The binder covers a mostly helical surface near the C-terminus of the target, a DUF924 domain-containing protein from Lactobacillales. Charged, aromatic and aliphatic side chains lie close together on this surface. All structures and binding effects described here come from calculation rather than experiment.

The target sequence is: MDYTDVLDFWFKELDSKQWFNGGDQVDQLIIDNFSKLHGQVAAGEHADWRQDVKGRLAEIIVLDQFSRNIYRQSGQAYAYDNMALALAQEGIRHADLSGLTVEERGFFYMPFMHSESLKIHEQALELFASEPGLSHRLKYEKMHYDIIKEYGRYPYRNDYLGRENTPEEEEYLKHNEGF

The starting design, a 66-residue minibinder, is: QLSDEERRYVAGLVAVARRKYPDFPENPRATPEALLDAYFDVRDEYEEEGEDVSYAEAAMLANRSL

Computed backbone of the complex, before any changes:
Amino acid sequence: MDYTDVLDFWFKELDSKQWFNGGDQVDQLIIDNFSKLHGQVAAGEHADWRQDVKGRLAEIIVLDQFSRNIYRQSGQAYAYDNMALALAQEGIRHADLSGLTVEERGFFYMPFMHSESLKIHEQALELFASEPGLSHRLKYEKMHYDIIKEYGRYPYRNDYLGRENTPEEEEYLKHNEGF
Amino acid sequence: QLSDEERRYVAGLVAVARRKYPDFPENPRATPEALLDAYFDVRDEYEEEGEDVSYAEAAMLANRSL
Repeated sequence: MDYTDVLDFWFKELDSKQWFNGGDQVDQLIIDNFSKLHGQVAAGEHADWRQDVKGRLAEIIVLDQFSRNIYRQSGQAYAYDNMALALAQEGIRHADLSGLTVEERGFFYMPFMHSESLKIHEQALELFASEPGLSHRLKYEKMHYDIIKEYGRYPYRNDYLGRENTPEEEEYLKHNEGF
Repeated sequence: QLSDEERRYVAGLVAVARRKYPDFPENPRATPEALLDAYFDVRDEYEEEGEDVSYAEAAMLANRSL
């Protein structure tokens, strides 16, 4: 299985509704078809994909997106976020992203939005704002930035990561389960 | 029209703002859609001026603006 199989699945077999709201059916497709590949990518076994900007994108999607499909409602969903972020940072510095579509670049930047670092979110605001076709993602980045600025982390993740809520986070979580 | 995530975000903003500002006024014009739009107007204005605003304060100001 190669990086083109990941990209064909994500961009050709799924549509945008399925990216964000695919539910158990999409999760099961990813578990059934990509669990072994996910383990290989997470172990760093596909560094060869980084020779191509599309291979870099696929590695990021496996770590950032497929982890969330495979490990729904588990802290393991977030275990690869820092690796995906480092790959995105290196790709921005060392690869030509102009050959990607606007939606492909949107997913290339997603590890920045998933970071719990305020400094990384400052960079995410600039990245999404620089892309006229990503104004919808910029809106969500502003929402995520405001949470990280307020709490220093995503309070929703606390339970899955075994982190205790502050009283302020307890109040927030009465109304928000998704960030 | 707001996504489910946006609706939950707005509900969280209002709840936190009401806790921090006990006199947070009821405003019939502050539908979830109107409030989220006004919230971004407030926070973006503060960003342009180089000033900080908490999301709770921005929610209060947004509610008052409607």

The starting design cannot be placed on the target with confidence. Substitutions are made in the binder, and each mutant is compared with the parent sequence, the best design up to that point.

Mutant 1, p.Leu36Lys, is predicted to destabilize the complex. It puts a positive charge in place of a hydrophobic side chain in helix 2. Neither version has a reliable binding mode, so the comparison is uncertain and contacts cannot explain it. Leu36 stays.

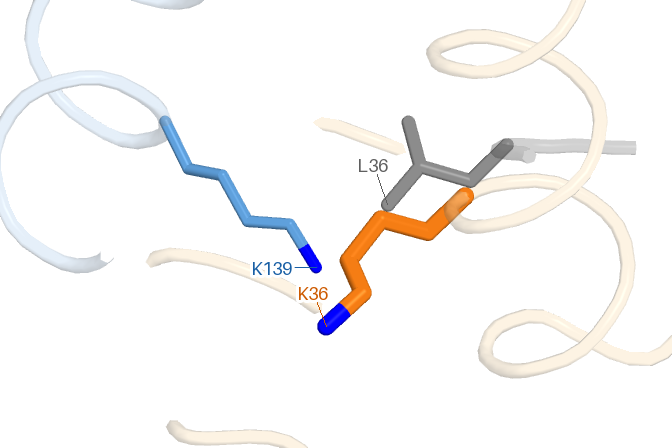
Close-up of p.Leu36Lys, with the old side chain in gray, the new one in orange and target Lys139 in blue. Only one of the repeated predictions is pictured each time, with dashes for its possible hydrogen bonds; the text goes by what most predictions agree on, which may be fewer bonds.

Mutant 2, p.Tyr9Phe, gives a predicted gain and becomes the parent sequence. With a single hydroxyl removed from helix 1, the binder settles into a defined position, and Phe9 rests against target Met143, Ile147 and Phe179. This hydrophobic patch probably suits a nonpolar ring better than one whose tip needs a hydrogen-bond partner.

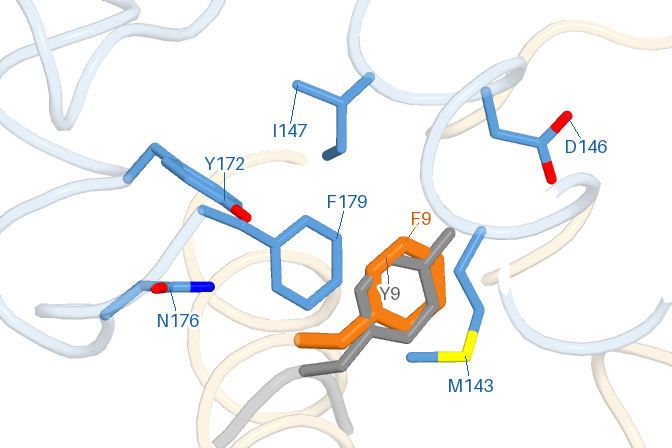
The p.Tyr9Phe substitution with target Met143, Ile147, Phe179 and nearby residues.

Mutant 3, p.Ser3Asp/p.Glu5Tyr/p.Glu6Asp, is expected to hurt binding and is discarded. In the parent sequence, Ser3 hydrogen-bonds to target Tyr140 from the N-terminal loop. In helix 1, Glu5 lies against target Tyr140 and Phe179, while Glu6 forms a salt bridge with target Lys139 and contacts Tyr140 and Met143. The mutant has no dependable placement. The shorter Asp6 may fail to reach the lysine, but the individual effects are unresolved.

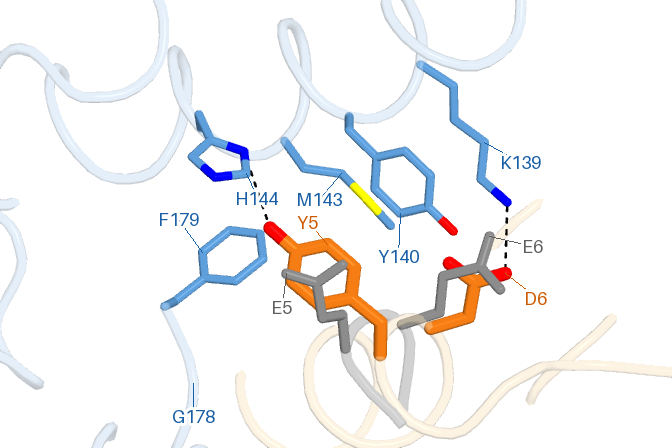
The p.Glu5Tyr/p.Glu6Asp substitutions with target Lys139, Tyr140, Met143 and Phe179.

With mutant 4, p.Phe40Asn, predicted binding is greatly reduced. Phe40 in helix 2 covers target Lys139, Lys142 and Met143, and without it the binder's position becomes uncertain. A small polar amide is probably a poor match for the methionine and the hydrocarbon stems of the lysines. Phe40 is retained.

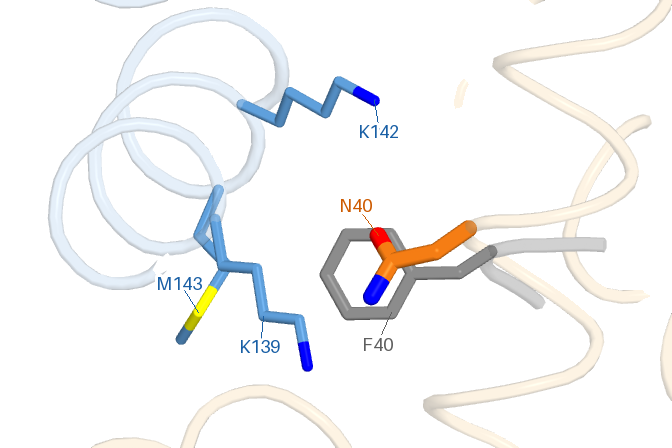
The p.Phe40Asn substitution with target Lys139, Lys142 and Met143.

Mutant 5, p.Leu13Ile/p.Arg19Gln, is predicted to stabilize the complex, and both helix 1 substitutions are carried forward. Leu13 only grazes target Tyr172, and Ile13 makes no persistent contact. Arg19 lies against target Pro167 and Glu171, whereas Gln19 contacts Glu171 and hydrogen-bonds to it. Binder Tyr55 also gains a hydrogen bond to target Tyr151. The new bonds could account for the gain, although neither substitution is tested alone.

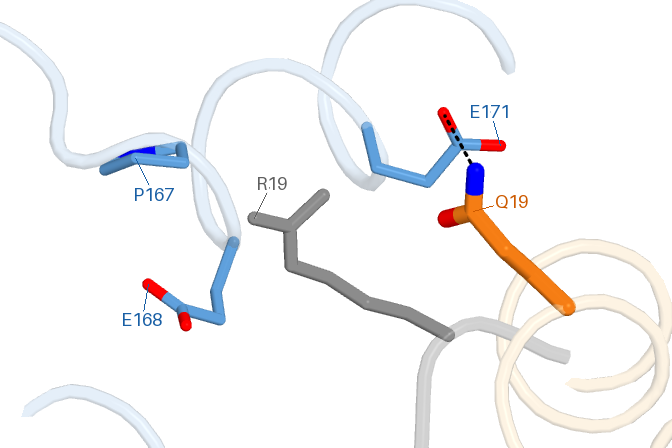
The p.Arg19Gln substitution with target Pro167, Glu168 and Glu171.

Mutant 6, p.Gly12Ala, produces a large predicted loss. Gly12 in helix 1 lightly brushes target His175, and the alanine version cannot be positioned reliably. Alanine normally favors a helix, so the likely problem is space: even a methyl group may keep the helix from approaching the target. Gly12 stays.

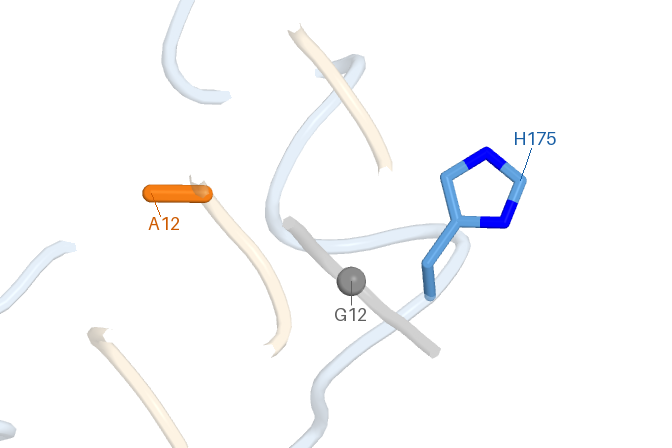
The p.Gly12Ala variant laid onto the earlier design's pose, with target His175.

For mutant 7, p.Glu51Gly, predicted binding is essentially unchanged. The position lies in the loop between helices 2 and 3, and neither residue keeps a contact with the target, which is consistent with its tolerance. The parent sequence keeps Glu51.

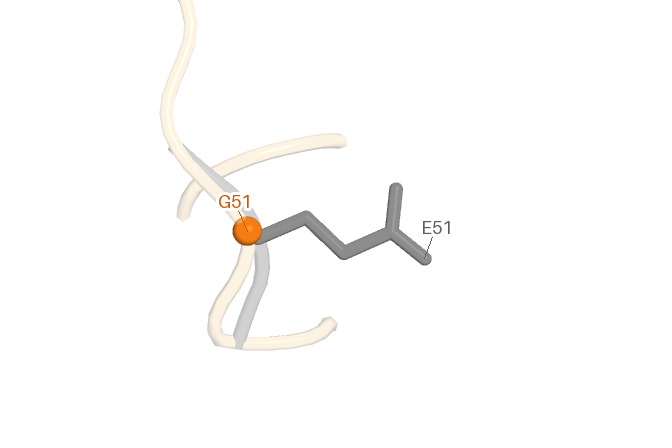
The p.Glu51Gly substitution, with no target residue near enough to be drawn.

Mutant 8, p.Ala15Ile/p.Asp44His/p.Asp52Glu, is predicted to be strongly deleterious and is not kept. In the parent sequence, Ala15 in helix 1 sits against target His175. Asp44 in helix 2 forms a salt bridge with target Lys142, as does Asp52 in the loop with target Lys149. The mutant lacks a credible binding mode. Crowding at position 15, loss of the negative charge at 44 or altered reach at 52 could each contribute.

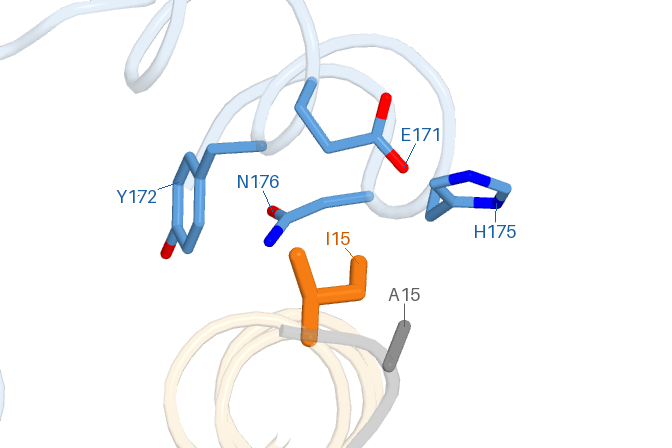
The p.Ala15Ile substitution with target Glu171, Tyr172, His175 and Asn176.

Mutant 9, p.Ala15Tyr/p.Arg43Leu, is expected to hurt binding severely and is set aside. Arg43 in helix 2 lies along target Lys142 and Asp146, forming a salt bridge with the aspartate despite the lysine's nearby positive charge. Leucine cannot make that bridge, and tyrosine adds considerable bulk where Ala15 meets target His175. Either could explain why the placement becomes unreliable.

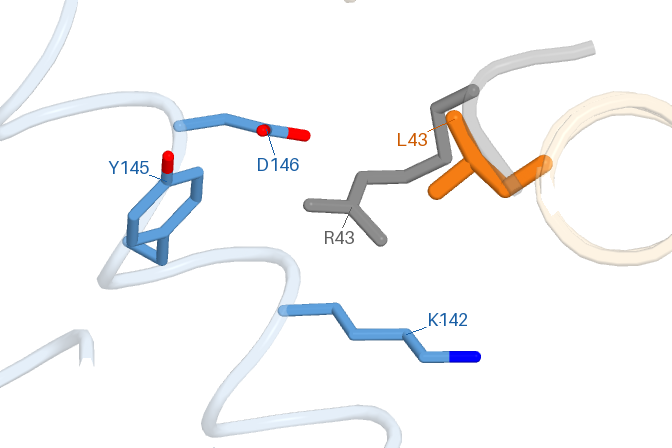
The p.Arg43Leu substitution with target Lys142, Tyr145 and Asp146.

Mutant 10, p.Ala15Gln/p.Arg43Gln/p.Tyr55Asp, shows a large predicted loss and is dropped. It enlarges Ala15, neutralizes Arg43 and removes the ring of Tyr55 in helix 3, which contacts target Ile147, Glu150 and Tyr151 and hydrogen-bonds to the last of these. No clear binding mode remains. Asp55 may be repelled by target Glu150, but its effect cannot be separated from the others.

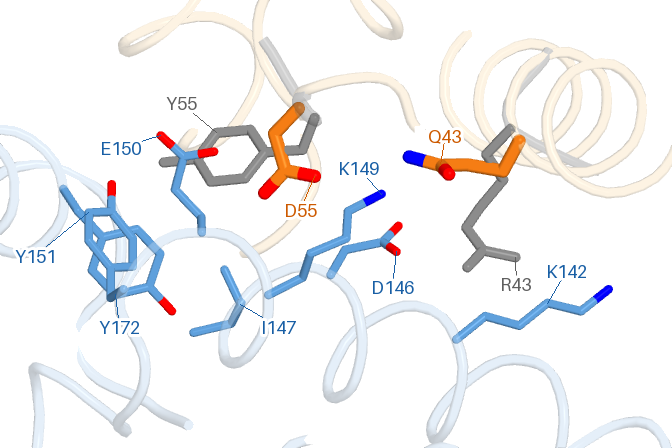
The p.Arg43Gln/p.Tyr55Asp substitutions laid onto the earlier design's pose, with target Lys142, Asp146, Ile147, Glu150 and Tyr151.

Mutant 11, p.Glu49Arg, is predicted to be beneficial and becomes the parent sequence. It reverses a charge in helix 2, yet neither side chain engages the target consistently, so contacts do not explain the gain. One possibility is that arginine eases repulsion within this acidic stretch of the binder.

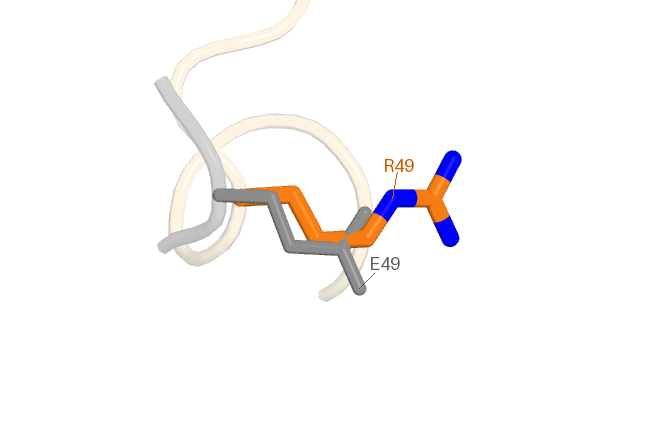
The p.Glu49Arg substitution, with no target residue within drawing range.

Mutant 12, p.Phe9Tyr, is predicted to destabilize the complex substantially. The restored tyrosine meets target Met143, Ile147 and Phe179, just as phenylalanine does. Elsewhere, binder Arg8 gains a backbone hydrogen bond to target Asn176, and binder Tyr55 loses contact with target Ile147. Together with mutant 2, this suggests that the hydroxyl is costly to bury and may disturb neighboring packing. Phe9 is retained.

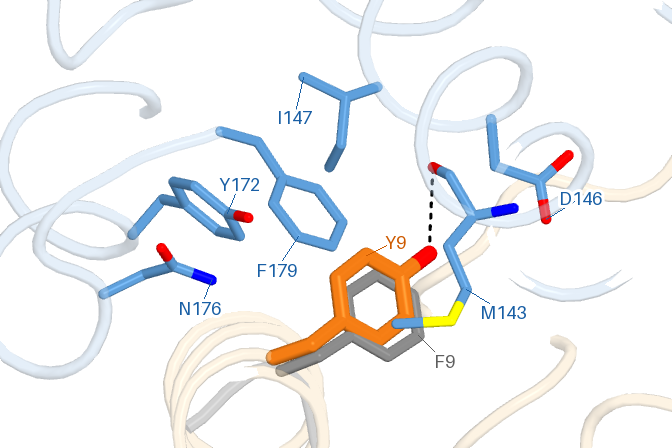
The p.Phe9Tyr substitution with target Met143, Ile147, Phe179 and nearby residues.

In mutant 13, p.Phe40Tyr/p.Glu47Arg, predicted binding is sharply reduced, and neither helix 2 substitution is kept. Phe40 lies over target Lys139, Lys142 and Met143, while Glu47 makes only marginal contact with target Leu125. The mutant's position is uncertain. As with asparagine, added polarity at position 40 may be unfavorable, although the charge reversal at 47 could also be responsible.

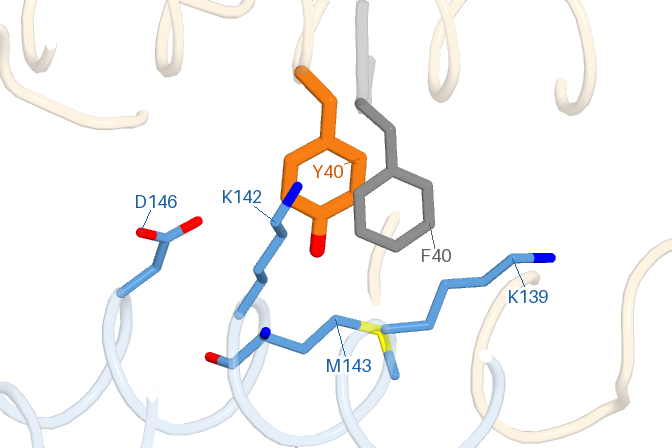
The p.Phe40Tyr substitution with target Lys139, Lys142, Met143 and Asp146.

Mutant 14, p.Tyr39Arg, is predicted to be highly deleterious. Tyr39 in helix 2 hydrogen-bonds to target Asp146. Arginine could in principle pair with that aspartate, but the mutant has no trustworthy placement. The rigid ring may position its donor better, or a further positive charge near binder Arg43 may be unfavorable. Tyr39 stays.

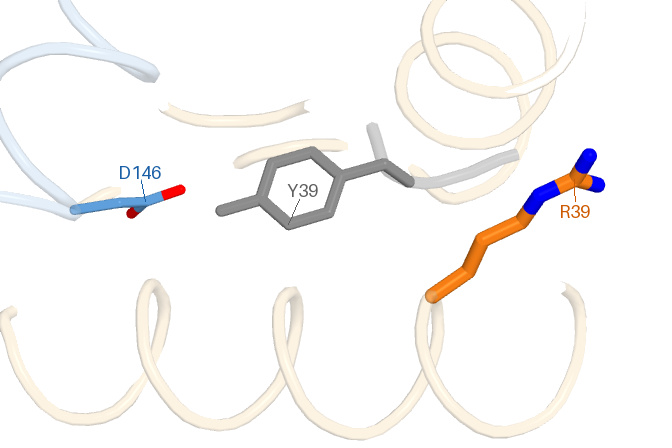
The p.Tyr39Arg variant laid onto the earlier design's pose, with target Asp146.

Mutant 15, p.Ala11Ile/p.Val53Ile/p.Tyr55Phe, is expected to help binding and becomes the parent sequence. Ala11 in helix 1 has no lasting target contact, whereas Ile11 reaches target His175 and Phe179. In the loop, Ile53 preserves the backbone hydrogen bond of Val53 to target Lys149. Phe55 gives up the hydrogen bond to target Tyr151 and the contact with Ile147, remains against Glu150 and Tyr151, and adds Asp146 and Tyr172. Binder Glu5 gains a hydrogen bond to target His144, and binder Ala15 no longer rests on target His175. Added nonpolar packing plausibly outweighs the losses, but no single substitution can be credited.

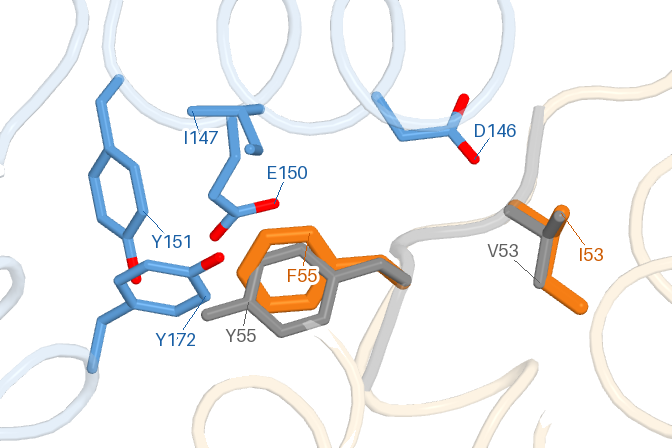
The p.Val53Ile/p.Tyr55Phe substitutions with target Asp146, Ile147, Glu150, Tyr151 and Tyr172.

Mutant 16, p.Glu6Arg/p.Arg43Thr, gives a large predicted loss and is discarded. It removes the charges through which Glu6 pairs with target Lys139 and Arg43 with target Asp146, and the binder can no longer be placed confidently. Arg6 may also repel the lysine. The separate contributions are unknown.

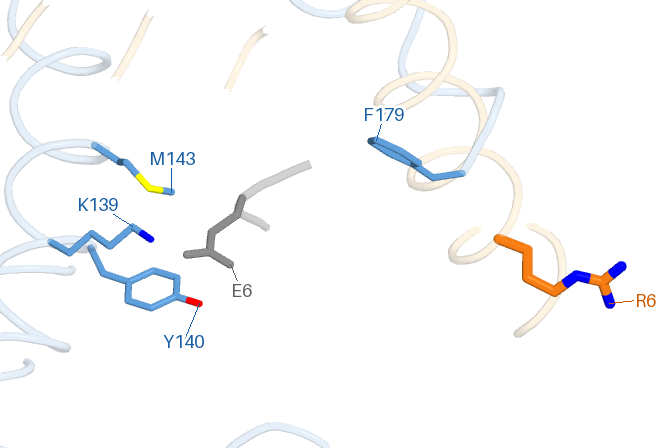
The p.Glu6Arg substitution laid onto the earlier design's pose, with target Lys139, Tyr140, Met143 and Phe179.

Mutant 17, p.Arg8Val, is predicted to destabilize the complex. Arg8 in helix 1 lies against target Asn176 and Phe179. Val8 still contacts Asn176 and adds a backbone hydrogen bond to it, but loses Phe179. The long arginine side chain probably covers that ring in a way valine cannot, and Arg8 is retained.

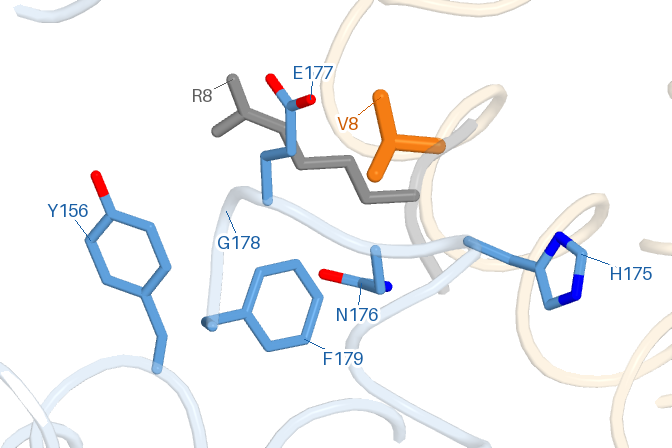
The p.Arg8Val substitution with target His175, Asn176, Phe179 and nearby residues.

The best design overall is mutant 15, which carries p.Tyr9Phe/p.Ala11Ile/p.Leu13Ile/p.Arg19Gln/p.Glu49Arg/p.Val53Ile/p.Tyr55Phe relative to the start. Its predicted binding is greatly improved, and its interface is modelled with confidence.

Its sequence is: QLSDEERRFVIGIVAVARQKYPDFPENPRATPEALLDAYFDVRDEYEERGEDISFAEAAMLANRSL

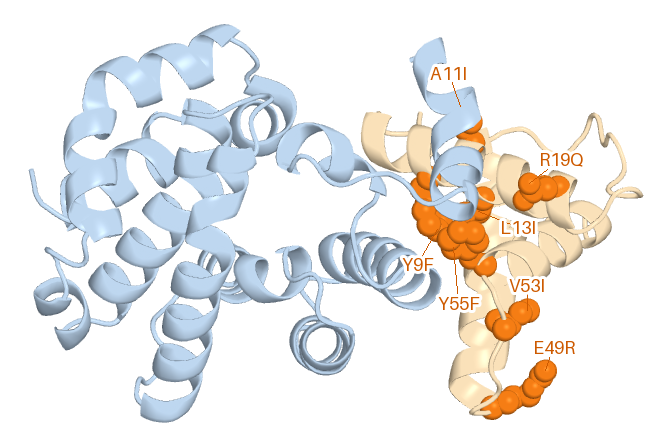
The final complex, with the target in pale blue, the binder in pale orange and side chains that differ from the start as orange spheres.

On this target, the predictions favor nonpolar packing bordered by matched polar groups. Single substitutions support phenylalanine at binder position 9, against target Met143 and Ile147, and at 40, over target Lys139, Lys142 and Met143. They also support tyrosine at 39 for target Asp146, the long Arg8 beside target Phe179, glycine at 12 and, for unclear reasons, arginine at 49. Evidence from combined substitutions favors Ile11 against target His175 and Phe179, Gln19 bonded to target Glu171, and Phe55 against target Tyr151 and Tyr172. It also favors keeping the salt bridges from binder Glu6, Asp44 and Asp52 to target Lys139, Lys142 and Lys149, respectively, and from binder Arg43 to target Asp146. The predictions argue against a hydroxyl at position 9, a small polar residue at 40 and added bulk at 12. Enlarging Ala15 or replacing Arg43 also appears unfavorable, although neither change is tested alone.